# Designing a minibinder for a Desulfovibrionaceae response regulatory domain

The target is a response regulatory domain-containing protein from Desulfovibrionaceae.

Target sequence: MDILIVTSRPEHWAPVLPVMEGRGASVRQAGSLEQGMELVRQQAPALAVLDLGLEPEELRKAVIDILMVNAMIHTAAVSPMTAAEFHDKMEGLGMLMSLPVDFSVQDVEKMMTALEGLAG

Starting binder sequence: MRKYTFEEFREAGKKLNEKTHYFFDDDKTMDERVREALDLYQNGFRDYEDEEYQLYKILALRIVALIESQ

Predicted structure:
């Protein structure tokens, strides 16, 4: 299962990469949105996770740009927004979930479980 | 090209929303989006950059994929 992580803070992801890989993920990383889009065009991931500190309007545009390359890509985002704010700001995008800024291993495991339920 | 009914799109859209958290608060809003997606699919996709258009194109493509996968 191909997962793309687009993050400006790769050290926060380092502890969870083994957990994801142990559950069958092949993880690619990008350090910027530009790099992430190039990787999406090369090979569409099953899931793209955005962790770039984007403002809500910027996050919407980034998700739409990914989905315009391939509408079947699932998306998730790291966000400081409450669940209610995230739901309101990201309406219509069909995102899998949000992750808190200080996400735990358990948060990532929930994301993996949700993704596995979609892939069947 | 297979024609889809509104009810087929609506049923698939509800399933899609349950799995991918489209974050719709009421059935009326989901019904409106599903009808727009169906109309757009039936009329043929265009290469427009308008955000609202792109969202309905994405929704239509996902709905069709879900219907055809069952």
């Amino acid at each position: 299962m191909d997962i793309l992580i687009v993050t400006s803070r790769p050290e926060h992801w380092a502890p969870v990469l083994p957990v994801m890989e142990g559950r069958g993920a092949s993880v690619r990383q990008a350090g910027s949105l530009e790099q992430g889009m190039e990787l999406v065009r090369q090979q569409a991931p099953a899931l793209a996770v955005l962790d770039l500190g984007l403002e809500p309007e910027e996050l919407r545009k980034a998700v739409i740009d990914i989905l315009m390359v391939n509408a079947m890509i699932h998306t998730a985002a790291v966000s400081p927004m409450t669940a209610a704010e995230f739901h309101d700001k990201m309406e219509g995008l069909g995102m899998l979930m949000s992750l808190p800024v200080d996400f735990s291993v358990q948060d990532v495991e929930k994301m993996m479980t949700a993704l596995e339920g979609l892939a069947g | 090209m297979r024609k889809y009914t509104f009810e087929e799109f609506r049923e698939a859209g509800k399933k899609l929303n349950e799995k991918t958290h489209y974050f719709f608060d009421d059935d009326k809003t989901m019904d409106e989006r599903v009808r727009e997606a169906l109309d757009l699919y039936q009329n043929g996709f265009r290469d427009y950059e308008d955000e609202e258009y792109q969202l309905y194109k994405i929704l239509a493509l996902r709905i069709v994929a879900l219907i055809e996968s069952q």

All structures and binding outcomes here are model predictions, and experiments might show something different.

## Trial 1

Q54Y and R62N, both in binder helix 3, ranked far lower than the starting sequence. The variant could not be placed reliably on the target. R62 had hydrogen-bonded to the backbone of target A71, I73 and G94, while Q54 lay against target I64 and M68. Asparagine probably lacked arginine's reach, though the bulky tyrosine may also have mattered.

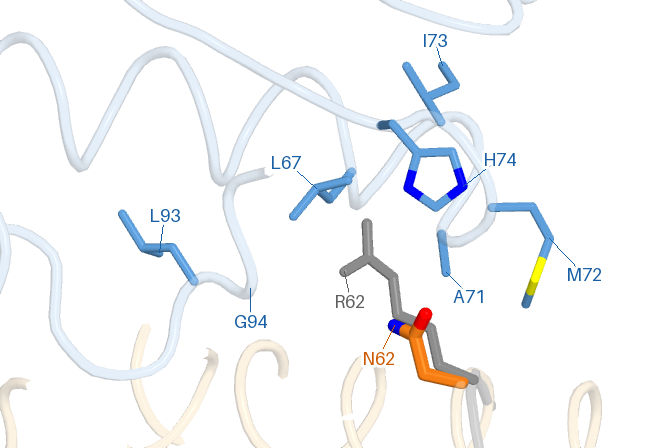
R62N near target A71, I73 and G94, with the variant laid onto the earlier pose (old side chain gray, new one orange, target residues blue). Here and below, any dashes link polar atoms that lie close in one sampled model; the text counts only contacts that most of the models share.

## Trial 2

F23Y, in the binder loop after helix 1, and A65G, in helix 3, together ranked higher and gave the new parent sequence. F23 had only grazed target E91, whereas Y23 rested against H87 and E91 and formed a backbone hydrogen bond with G92. G65 gave up most of alanine's contact with target M72. A better-seated loop is a plausible explanation, but neither edit was tested alone.

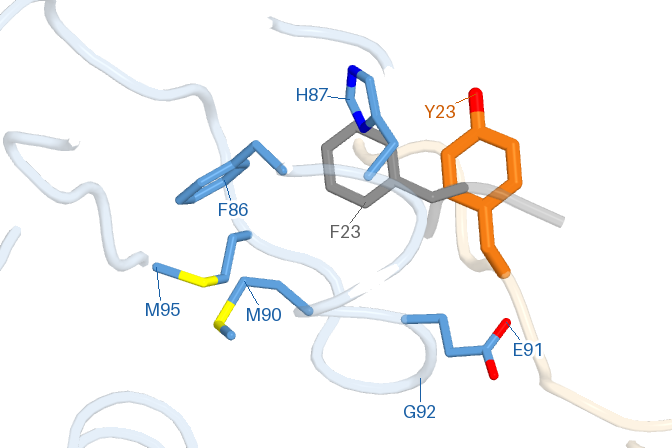
F23Y beside target H87, E91 and G92.

## Trial 3

With H21D in the loop and L61Y in helix 3, the design ranked lower and the parent sequence stayed. D21 hydrogen-bonded to target H87, where the binder's histidine had made no lasting contact. L61 had sat against target A71, but Y61 only brushed A71 and M72, suggesting that the ring fitted this small nonpolar spot less well.

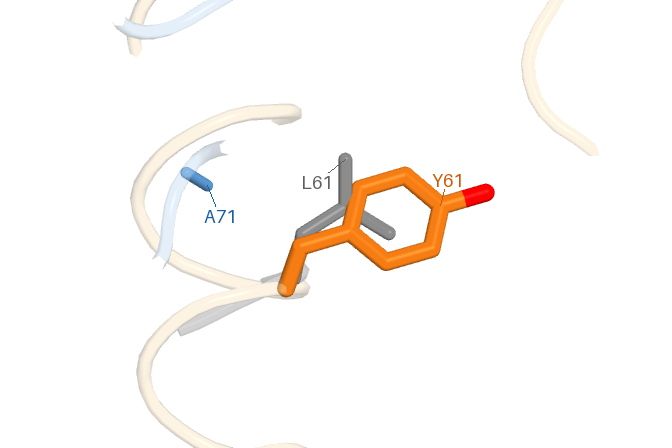
L61Y next to target A71.

## Trial 4

H21D, Q42N, Q54K and L66E ranked higher as a set, and all were carried forward. D21 again bonded to target H87, a natural pairing of carboxylate and imidazole. K54 kept glutamine's contacts with target I64 and M68, presumably through its long carbon chain. N42 in helix 2 stayed clear of the target, and E66 in helix 3 lost leucine's faint touch on M72. The H87 bond may have helped, though it was not isolated.

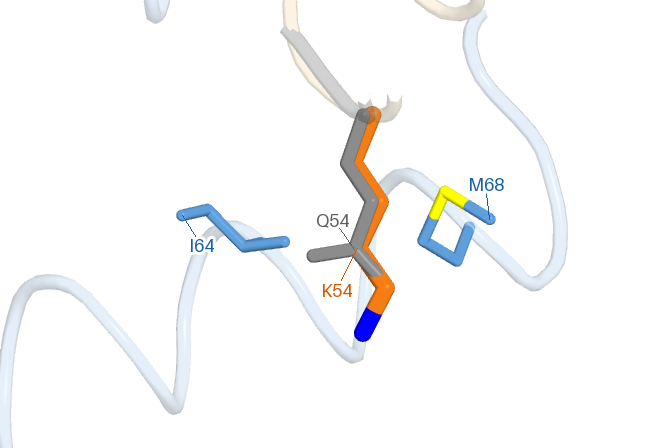
Q54K alongside target I64 and M68.

## Trial 5

The loop edits Y22G and Y23F, combined with K57Y and L61Y in helix 3, ranked lower than the parent sequence. G22 largely left target G92, L93 and G94. F23 moved onto that stretch, losing tyrosine's contacts with H87 and E91 and its backbone bond to G92. Y57 met target M68 as lysine had, and Y61 again made only glancing contact with A71. Either the rearranged loop or Y61 could have been responsible.

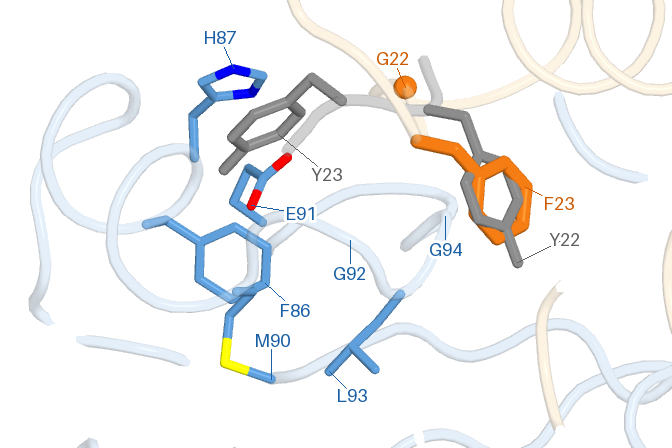
Y23F and Y22G near target H87, E91, G92, L93 and G94.

## Trial 6

Pairing K19L, in helix 1, with Y22G produced a design that ranked higher and became the parent sequence. L19 kept the contact with target L118, now matching one hydrophobic side chain with another. G22 traded the ring's contacts with target G92 to G94 for a backbone hydrogen bond to G94. Binder D21 added backbone bonds to H87 and M95, while Y23 lost its bond to G92. Glycine's flexibility may have let the loop backbone lie closer to the target.

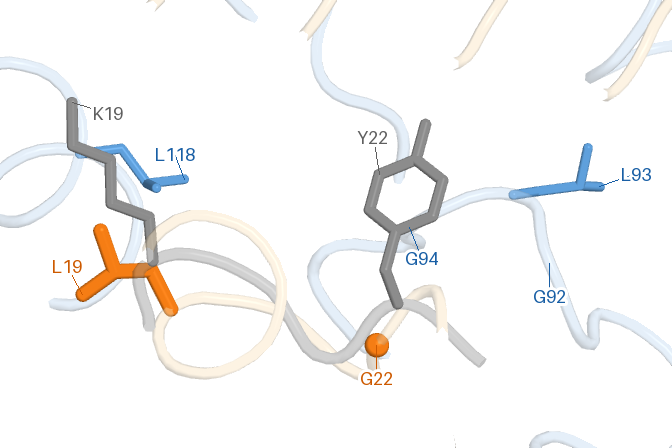
Y22G and K19L with target G92, L93, G94 and L118.

## Trial 7

The single loop edit F24Y ranked higher and was kept. F24 had no consistent target contact in the parent sequence, but Y24 lay across E91 and G92. Binder Y23 regained its backbone bond to G92 and D21 gained one to L96, although G22 lost its bond to G94. The hydroxyl probably made the ring better suited to this partly polar surface, even without a hydrogen bond of its own to the target.

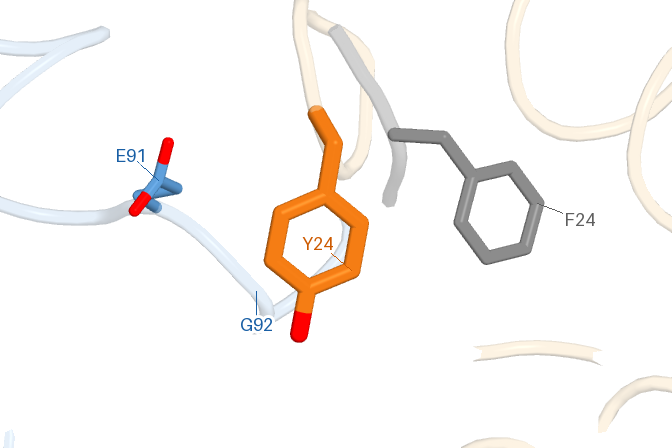
F24Y beside target E91 and G92.

## Trial 8

K14R in helix 1 and R33H in helix 2 left the ranking about level, so neither was adopted. Neither position held a contact with the target before or after. Binder T20 slipped from target L96 and L118 without evident cost.

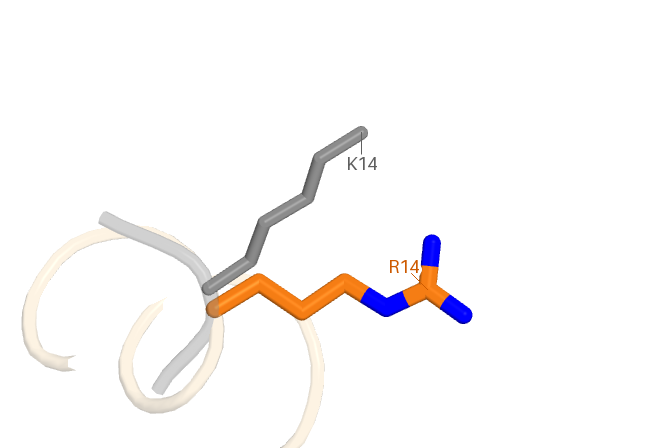
K14R, with no target residue close enough to be drawn.

## Trial 9

A variant with D21G, Y23I and D25P in the loop and K57R in helix 3 ranked far lower and was discarded. Binder D21 and D25 had both hydrogen-bonded to target H87, and their replacements did not. D21's backbone bonds to M95 and L96 also disappeared. I23 reached only G94, where tyrosine had covered G92 to G94. R57 made closer contact with target M68, apparently too little to offset the weakened loop network.

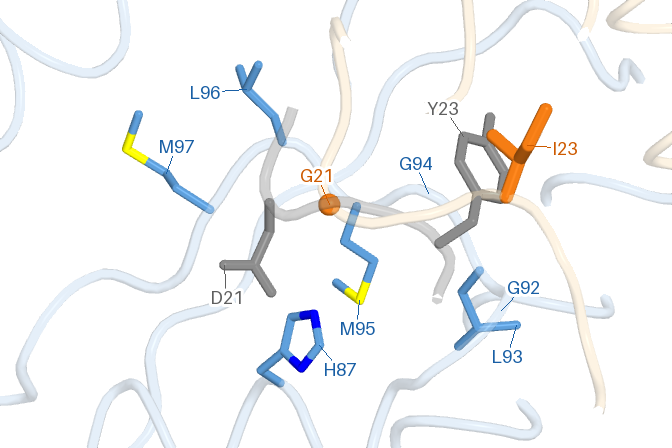
D21G and Y23I along target H87 and G92 to M97.

## Trial 10

The loop edit D25E, with I58M, L61I and R62S in helix 3, ranked far lower, and the parent sequence stood. The binder moved to a different pose. I58 left target I64, L67 and M68, and its methionine replacement met P15 and F103. S62 bonded to V105 and Q106, I61 left A71, and E25 lost H87. Serine cannot span arginine's bonds to A71, I73 and H74, which may have contributed to the move.

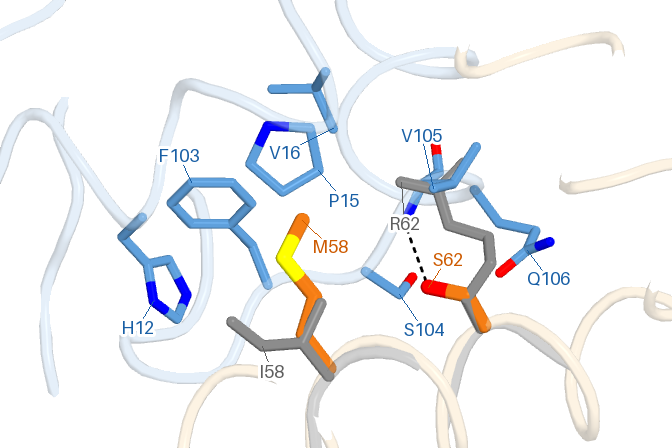
R62S and I58M near target P15, F103, V105 and Q106, with the old binder laid onto the new pose.

## Trial 11

On its own, L61Y ranked lower and was not retained. Leucine's contact with target A71 again gave way to a marginal touch on A71 and M72, and binder R62 lost its packing against H74. This isolated a penalty that probably also operated in trials 3 and 5: tyrosine seems the wrong shape for this spot.

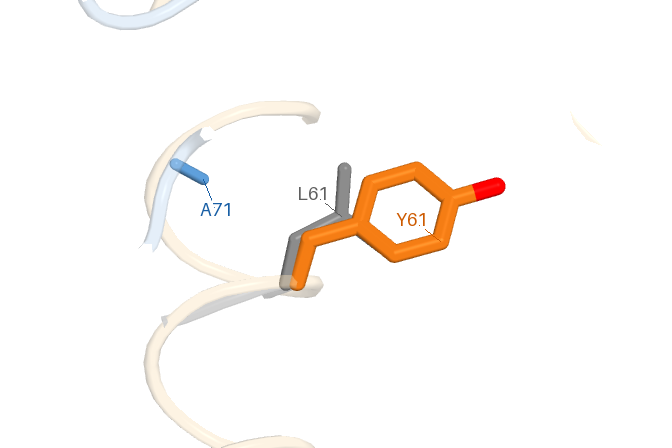
L61Y beside target A71.

## Trial 12

Alone, the loop edit D25P ranked lower, leaving the parent sequence in place. Aspartate had hydrogen-bonded to target H87, whereas proline merely skimmed E91. That bond appeared to be worth more than any repulsion from nearby target D88, though proline's rigid backbone may also have hurt.

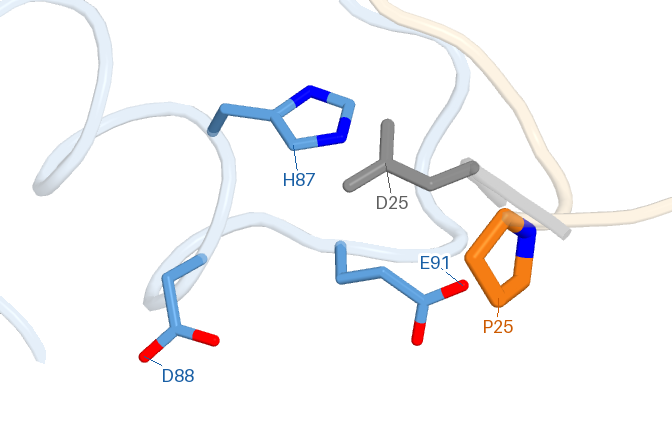
D25P near target H87, D88 and E91.

## Trial 13

Y23Q in the loop plus E66L in helix 3 ranked far lower and went no further. Q23 made only light contacts, losing tyrosine's backbone bond to target G92 and its broad cover of G92 to G94. Binder D21 also lost its backbone bond to H87. Position 66 brushed target M72 either way, so the missing ring was the likelier cause.

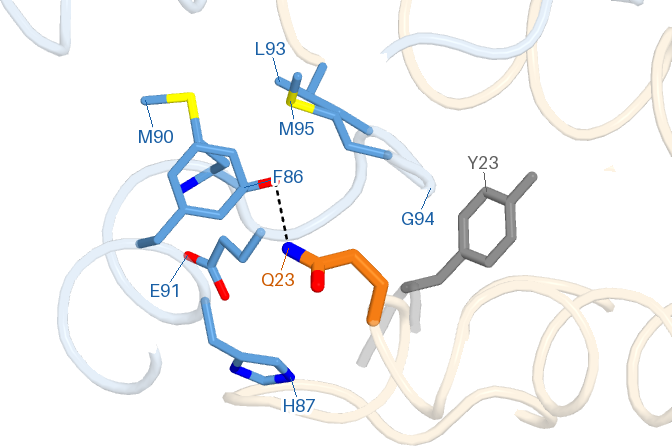
Y23Q among target H87, E91, L93, G94 and M95.

## Trial 14

Together, L19T in helix 1 and L61I in helix 3 ranked far lower, and both were dropped. The shorter T19 scarcely reached target L118. I61 still met A71, but binder I58 lost target I64 and R62 lost its packing against H74. Reduced hydrophobic cover at L118, or a shift in helix 3 caused by the β-branched isoleucine, could explain the fall.

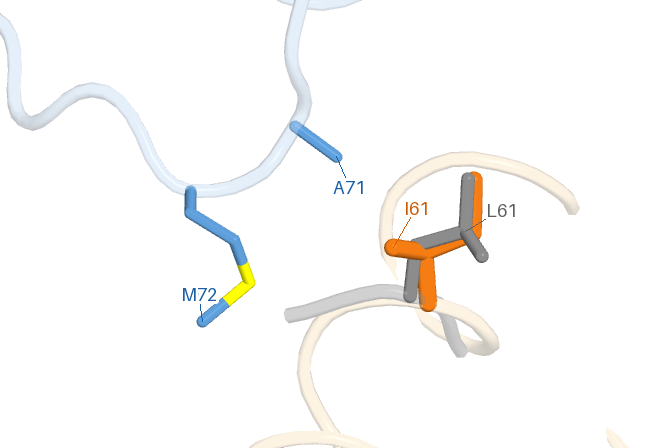
L61I next to target A71 and M72.

## Trial 15

A12M in helix 1, together with R33H in helix 2, ranked higher and supplied the next parent sequence. Neither position engaged the target before or after, and binder T20 lost target L96, so the contacts did not explain the gain. R33H had brought no improvement alongside K14R, which hints at an effect of M12 within the binder's fold.

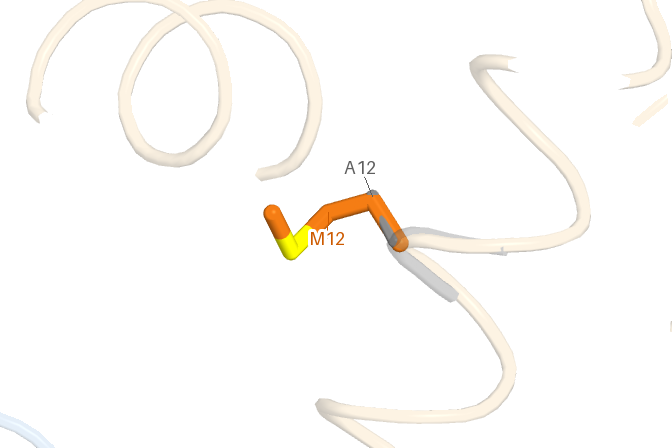
A12M, with no target residue near enough to be shown.

## Trial 16

The combination of L16A in helix 1, Y23F in the loop, and K54E and L55M in helix 3 ranked far lower and was set aside. F23 lost the backbone bond to target G92 and kept only faint contacts. E54 still lay against target I64 and M68, and M55 extended from I64 to G92 and L93, but binder L61 lost A71. Position 16 had no stable target contact, though alanine may have loosened the binder's core. No single cause could be separated out.

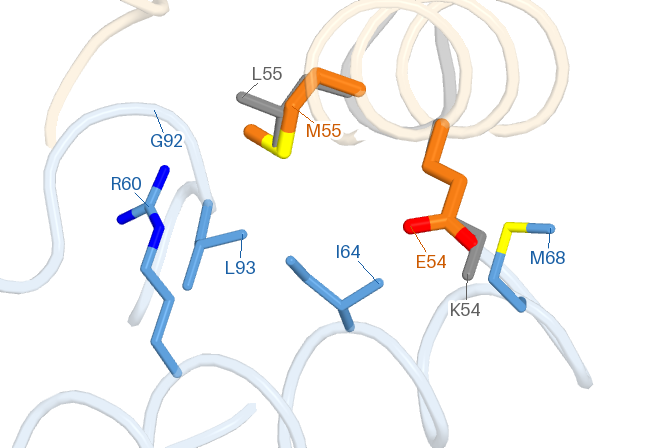
L55M and K54E near target R60, I64, M68, G92 and L93.

## Trial 17

G22A in the loop, with K54E, K57M and I58L in helix 3, ranked far lower, so the parent sequence was unchanged. E54 lost target M68 and hardly reached I64, from which binder L55 also withdrew. M57 settled against M68, and L58 preserved the contacts with L67 and M68. A22 remained peripheral, while its neighbor Y23 lost its packing against G92. Both the helix and the loop seemed less well seated.

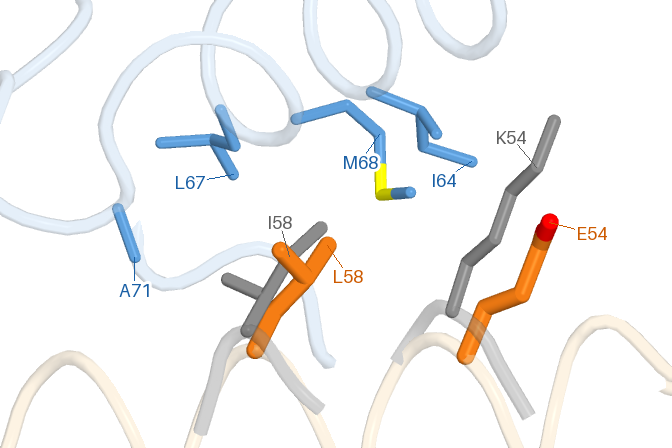
I58L and K54E beside target I64, L67, M68 and A71.

## The resulting design and what the target favors

The best design came from trial 15. It ranked far higher than the start and had a confidently predicted interface. It carried A12M, K19L, H21D, Y22G, F23Y, F24Y, R33H, Q42N, Q54K, A65G and L66E.

Final binder sequence: MRKYTFEEFREMGKKLNELTDGYYDDDKTMDEHVREALDLYNNGFRDYEDEEYKLYKILALRIVGEIESQ

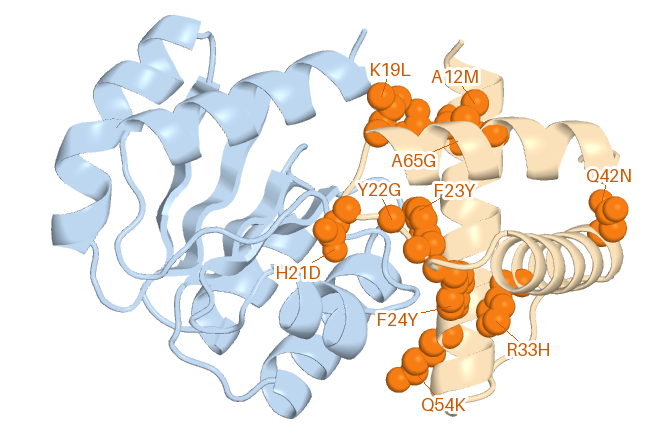
The final complex, with the target pale blue, the binder pale orange and side chains that differ from the start as orange spheres.

The predictions favored a binder loop lying closely along target H87 and E91 to L96. Aspartates at binder positions 21 and 25 hydrogen-bonded to H87, and tyrosines at 23 and 24 covered E91 to G94. Glycine at 22 and a leucine at 19, facing target L118, accompanied this arrangement.

In helix 3, they favored aliphatic side chains at binder positions 55, 58 and 61 against target I64, L67, M68 and A71. Binder K54 lay along the same patch, E51 formed a salt bridge with target R60, and the long R62 bonded to the backbone of A71 to I73 and to H74.

The clearest edits to avoid were L61Y and D25P, each of which ranked lower alone. Shortening R62, replacing Y23, putting glutamate at 54 or isoleucine at 61 also went with lower rankings every time, but only in combination with other edits.